# Designing a minibinder against a PemK/MazF family toxin

The site on this type II toxin–antitoxin system toxin from Methanomicrobiales poses a problem of mixed chemistry. Aliphatic and aromatic side chains from helices, strands and loops lie among polar groups, so a binder has to cover greasy surface without stranding charges or hydrogen-bonding partners. All structures and binding effects described here were computed, not measured.

Target sequence: MCGRSTHTEGWRMTEPAQGSIILVDFSYSNQSQSKVRPALVVSNSRYNRISRDVIVMKITSRKPKMMAVGLTNADLSTGSLDHSSFVQADGIYALEKDLICDTIGIVNAAKMREIQNLVSELFSPDSE

Starting binder: MESLDEFLERMKRAAKQGPSEEGIREFKEAVQQMTDPEDKFLAAALLLLYMKEYRRRQRRRRR

The 63-residue binder met the target mainly through its third helix, with support from the first two. Each mutant was built on the best design so far, called the reference, and compared with it. Edited positions always belong to the binder, and their contact partners to the target.

## 1. K28L and F41T

Lys28, in helix 2, rested against the target's Phe123. Phe41, in helix 3, lay among Val42, Met112, Gln116 and Val119. With K28L and F41T, predicted affinity worsened sharply, and the binder could not be placed reliably. Threonine probably left much of that largely nonpolar patch uncovered, though K28L may have contributed.

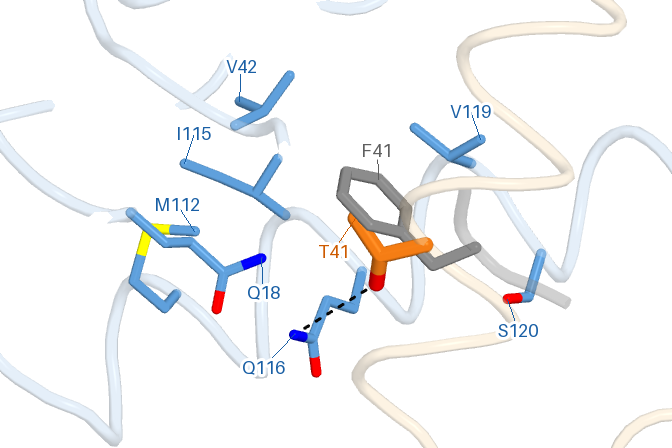
F41T near target Val42, Met112, Gln116 and Val119, with the old side chain gray, the new one orange and target residues blue. Here and below, any dashes link polar atoms that lie close in one sampled model; the text goes by what most predictions agree on, which may be fewer bonds.

## 2. M1P and L42M

Met1 had no lasting partner, while Leu42 in helix 3 touched the target's Tyr47. M1P with L42M was predicted to enhance binding, and this mutant became the reference. Pro1 stayed off the interface, but Met42 kept Tyr47 and also reached Ser43 and Asn44. Methionine's longer, flexible chain may suit this partly polar edge, although the edits were not tested apart.

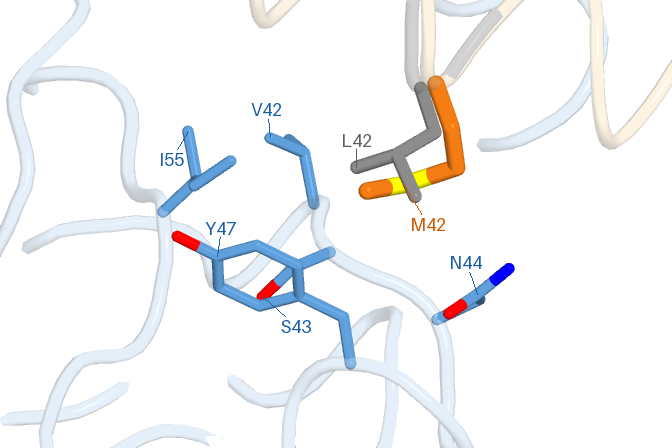
L42M beside target Ser43, Asn44 and Tyr47.

## 3. V31L and F41K

Val31 in helix 2 leaned on the target's Phe123, and Phe41 covered the patch around Val42 and Val119. For binding, V31L with F41K was predicted to be severely detrimental. No dependable complex emerged. Lysine presumably brought a charge into greasy surroundings while giving up the ring's broad face.

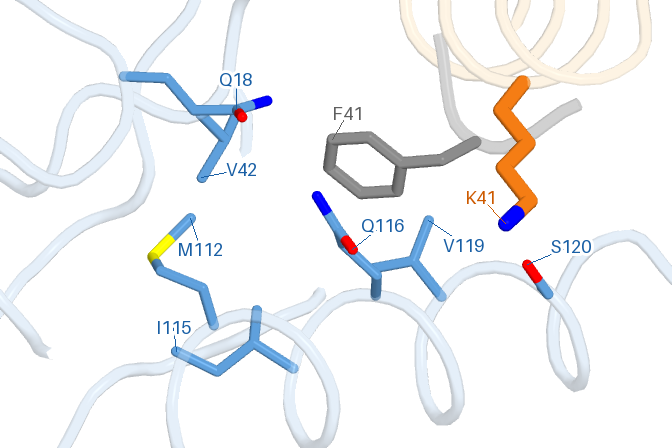
F41K among target Val42, Met112, Gln116 and Val119.

## 4. F41N and L49W

These edits replaced the Phe41 ring and Leu49, which sat farther along helix 3 against the target's strand residues Ile55, Ile92 and Tyr93. The modelled complex was likely far looser than the reference. Its geometry was too uncertain to read. Asparagine may have been too small and polar, tryptophan too bulky, or both.

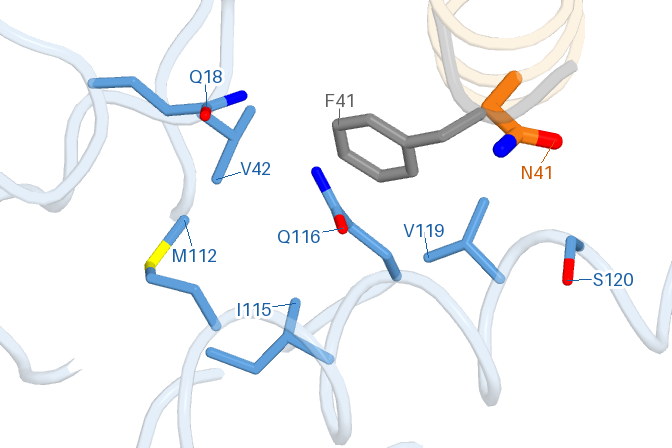
F41N with target Val42, Met112, Gln116 and Val119.

## 5. L48M and L49F

Leu48 in helix 3 contacted the target's Ile92, Leu122 and Phe123, and Leu49 met Ile55, Ile92 and Tyr93. Computed binding strength seemed much lower than for the reference. Met48 kept its partners and added Met67, Asp90 and Val119. Phe49, however, traded both isoleucines for Ala94, keeping Tyr93, and binder Val31 lost Phe123. The ring probably could not fit where leucine had.

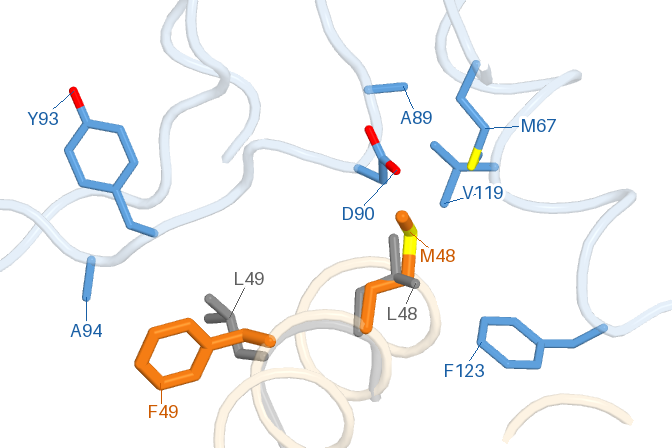
L48M and L49F near target Met67, Asp90, Tyr93, Ala94 and Phe123.

## 6. F41L and A45F

Phe41 spanned the target's Val42, Met112, Gln116 and Val119, while Ala45, a turn away, only grazed Ile92 and Val119. The prediction for F41L with A45F was a worse binder. Leu41 retained just Gln116, and Phe45 reached Val42, Met57, Ile92, Gln116 and Val119. Binder Asp39 gained a salt bridge to Arg46, but Val31, Ala44 and Leu48 lost hydrophobic contacts. The new ring may have partly replaced the old one while displacing its neighbours.

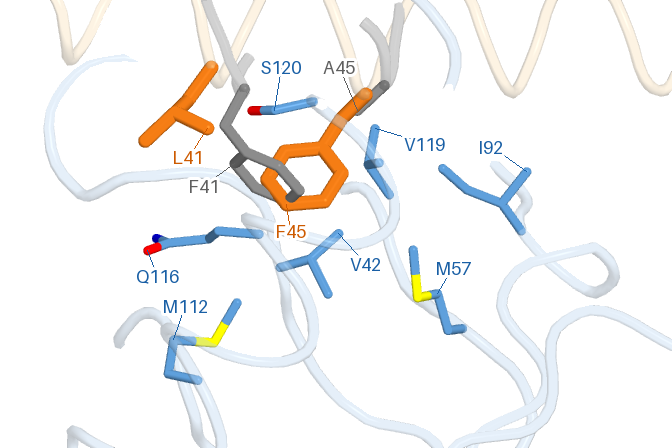
F41L and A45F with target Val42, Met57, Ile92, Gln116 and Val119.

## 7. Q32F and L46Y

Gln32 in helix 2 hydrogen-bonded to the backbone of the target's Phe123 and touched Pro125. Leu46 in helix 3 met Ile55. Affinity in the model fell steeply. Phe32 kept Pro125 but could not form the hydrogen bond, whereas Tyr46 kept Ile55 and gained packing and a hydrogen bond with Tyr47. Losing the backbone bond was a plausible cost, though tyrosine's bulk could not be excluded.

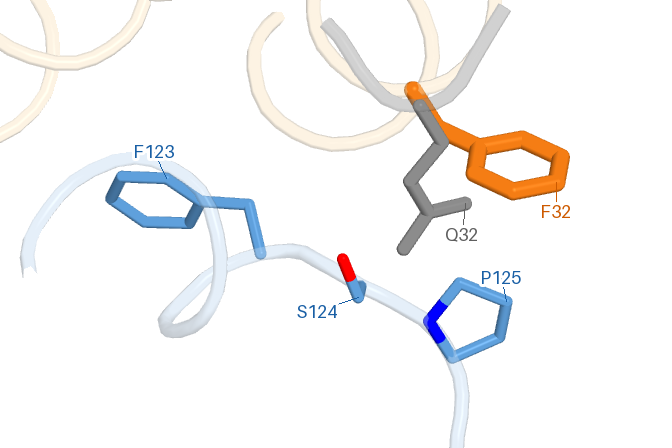
Q32F beside target Phe123, Ser124 and Pro125.

## 8. Q32R and M34F

Gln32 supplied the hydrogen bond to the target's Phe123 backbone, while loop residue Met34 had no regular partner. The prediction for Q32R with M34F was enhanced binding, and both edits entered the reference. Arg32 preserved that bond and the Pro125 contact, Phe34 stayed clear of the target, and binder Glu38 picked up Asn44. Arginine's long stem and donor-rich tip plausibly suited this loop, but the contacts did not show which edit helped.

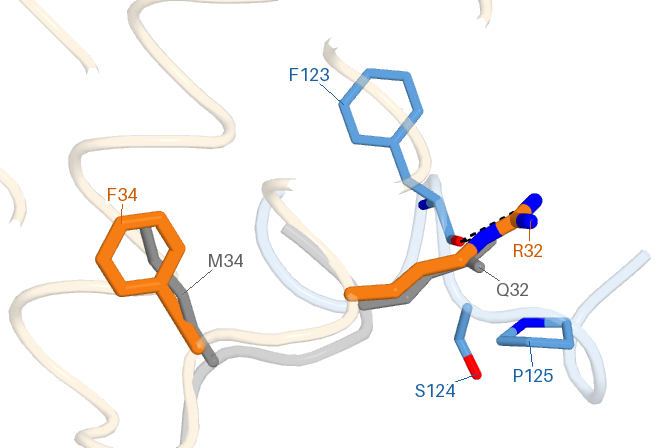
Q32R and M34F, with target Phe123, Ser124 and Pro125 drawn.

## 9. A44E and A45N

Both alanines faced the target from helix 3, Ala44 against Val119 and Phe123, and Ala45 just brushing Ile92 and Val119. A44E with A45N was predicted to be highly detrimental. The binder found no convincing placement. Larger, polar groups probably had neither room nor partners on this hydrophobic surface.

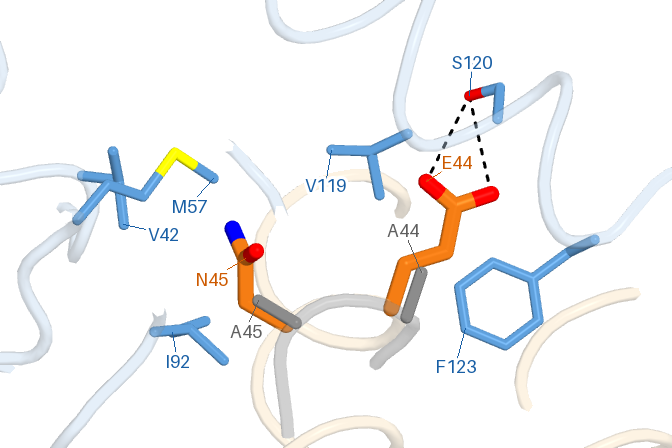
A44E and A45N facing target Ile92, Val119 and Phe123.

## 10. L8E and L49Y

Leu8 in helix 1 touched the target's Tyr47, and Leu49 lay against Ile55, Ile92 and Tyr93. The predicted complex was likely much looser than the reference. Glu8 still reached Tyr47, but Tyr49 left the isoleucines and contacted Tyr93 and Ala94, as phenylalanine had. Binder Lys52 lost its hydrogen bond to the Ile92 backbone, and Glu38 lost Asn44. This again suggested a poor fit for a ring at 49, with the new charge a possible added cost.

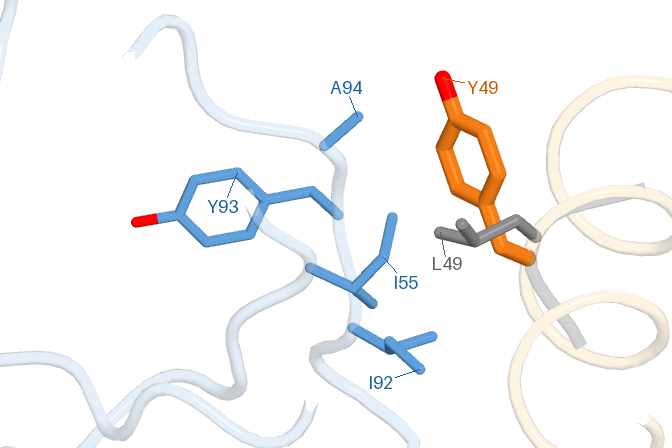
L49Y near target Ile55, Ile92, Tyr93 and Ala94.

## 11. A44T and L47I

Ala44 met the target's Val119 and Phe123, and Leu47, also in helix 3, touched Phe123. Modelled binding strength seemed lower than for the reference. Thr44 and Ile47 kept the same partners, so contacts did not explain the decline. Both are β-branched, which can strain a helix or crowd close packing.

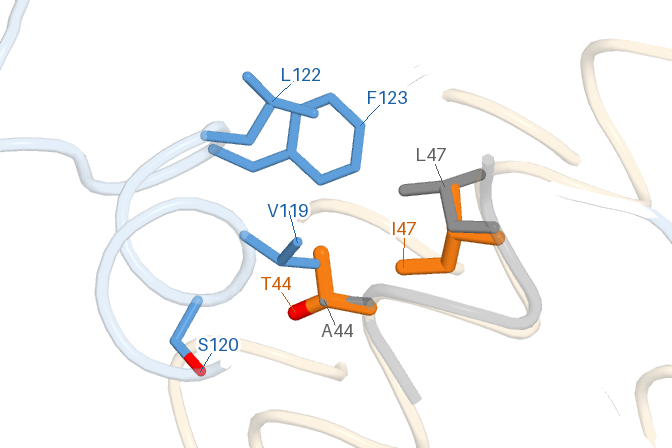
A44T and L47I against target Val119 and Phe123.

## 12. R32L and F41V

Arg32 held the target's Phe123 backbone and Pro125, while Phe41 lay on Val42, Gln116 and Val119. R32L with F41V was computed to be a far worse binder, and no trustworthy arrangement was found. Leucine cannot make the side-chain hydrogen bond, and valine, though nonpolar, was probably too small to replace the ring.

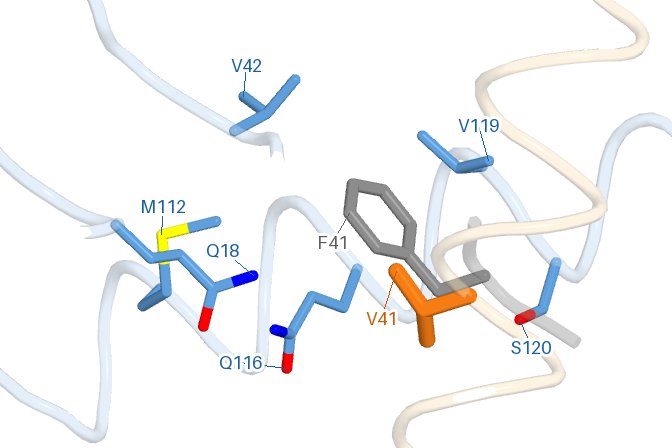
F41V among target Val42, Gln116 and Val119.

## 13. D5S and K28D

Asp5 in helix 1 formed a salt bridge with the target's Arg46, and Lys28 rested on Phe123. Predicted affinity dropped substantially. Ser5 had no persistent partner. Asp28 still touched Phe123, but binder Arg32 lost its hydrogen bond and Pro125, and Glu38 lost Asn44. Removing the ion pair and putting a short acid beside an aromatic ring may have loosened both supporting helices.

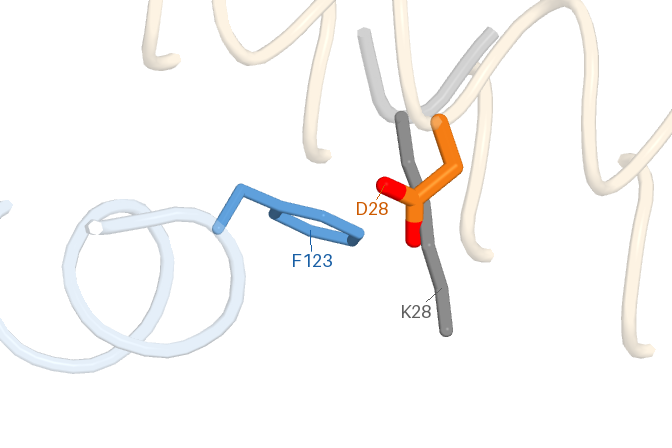
K28D next to target Phe123.

## 14. L48M and R63Q

Leu48 touched the target's Ile92, Leu122 and Phe123, while terminal Arg63 had no consistent contact. L48M with R63Q was predicted to strengthen binding and became the reference. Met48 added Asp90 and Val119, binder Lys52 gained a hydrogen bond to the Asp90 backbone, and Gln63 remained free. Methionine's reach was the likelier cause, though not isolated. The result also pointed to L49F as the liability in mutant 5.

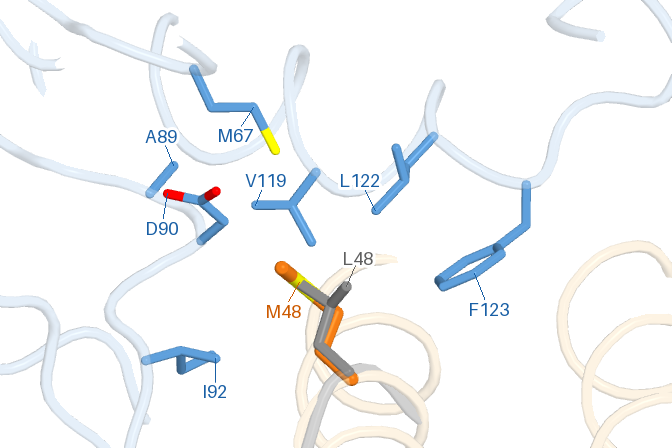
L48M with target Asp90, Ile92, Val119, Leu122 and Phe123.

## 15. E38K and L47A

Glu38 in helix 3 skimmed the target's Gln18, Asn44 and Gln116, and Leu47 contacted Phe123. For binding, the pair was predicted to be detrimental. Lys38 made no lasting contact, while Ala47 still met Phe123. Binder Phe41 gained Ile115, but Ala44 lost Val119, and both Met48 and Lys52 lost Asp90. The charge reversal or the smaller side chain may have shifted the helix.

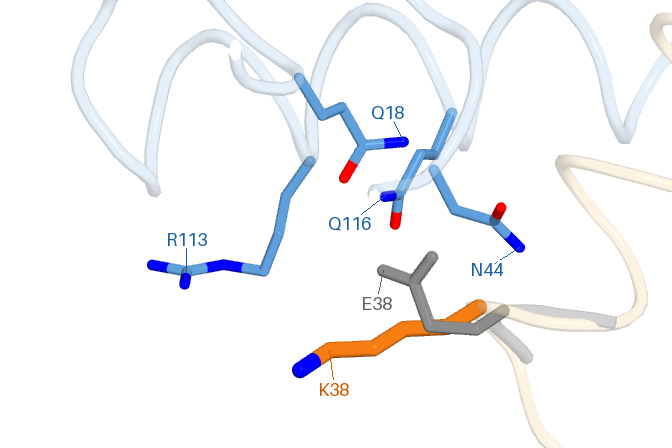
E38K near target Gln18, Asn44, Arg113 and Gln116.

## 16. V31F and L49Y

Val31 now only brushed the target's Phe123, and Leu49 still met Ile55, Ile92 and Tyr93. The computed complex was likely far looser than the reference. Phe31 engaged Phe123, but Tyr49 again exchanged the isoleucines for Ala94. New contacts with Ser51 and Met67 came as binder Leu8 lost Tyr47, Arg32 lost its loop contacts, and Lys52 approached the like-charged target Lys58. Added bulk probably pushed the binder out of position.

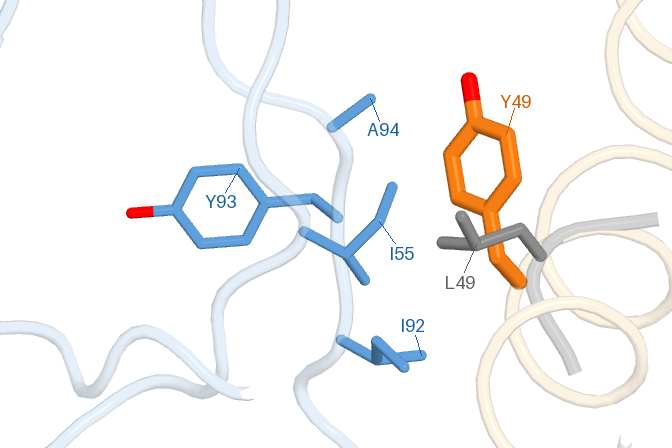
L49Y beside target Ile55, Ile92, Tyr93 and Ala94.

## The resulting design

Mutant 14 was best overall, carrying M1P, Q32R, M34F, L42M, L48M and R63Q. It was predicted to bind far better than the start, with a confidently modelled interface that also included a salt bridge from binder Arg32 to target Glu128.

Final binder: PESLDEFLERMKRAAKQGPSEEGIREFKEAVRQFTDPEDKFMAAALLMLYMKEYRRRQRRRRQ

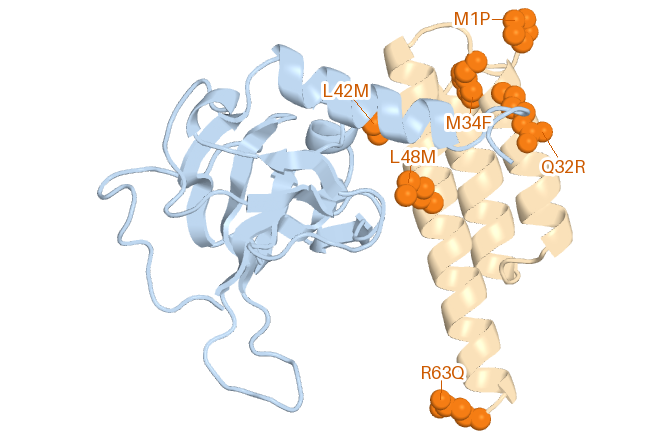
The whole final complex, with the target pale blue, the binder pale orange and side chains changed from the start as orange spheres.

## What the target wants

Because edits came in pairs, preferences at single positions remain inferences. The predictions favored a hydrophobic face on binder helix 3, with the large Phe41 ring over target Val42, Met112, Gln116 and Val119, and Leu49 against Ile55, Ile92 and Tyr93. They favored flexible methionines at 42 and 48, small alanines at 44 and 45, and leucines at 46 and 47.

Around that core, the better-predicted designs kept Asp5 paired with target Arg46, Leu8 on Tyr47, and Lys28 and Met51 against Phe123. Long hydrogen-bond donors, Arg32 and Lys52, held the target's backbone at Phe123 and at Asp90 and Ile92, respectively.

The predictions argued most consistently against smaller or polar residues at 41 and aromatic rings at 49. More tentatively, they disfavored extra bulk at 31, 44 or 45, an acid at 28, and side chains at 32 that cannot donate a hydrogen bond.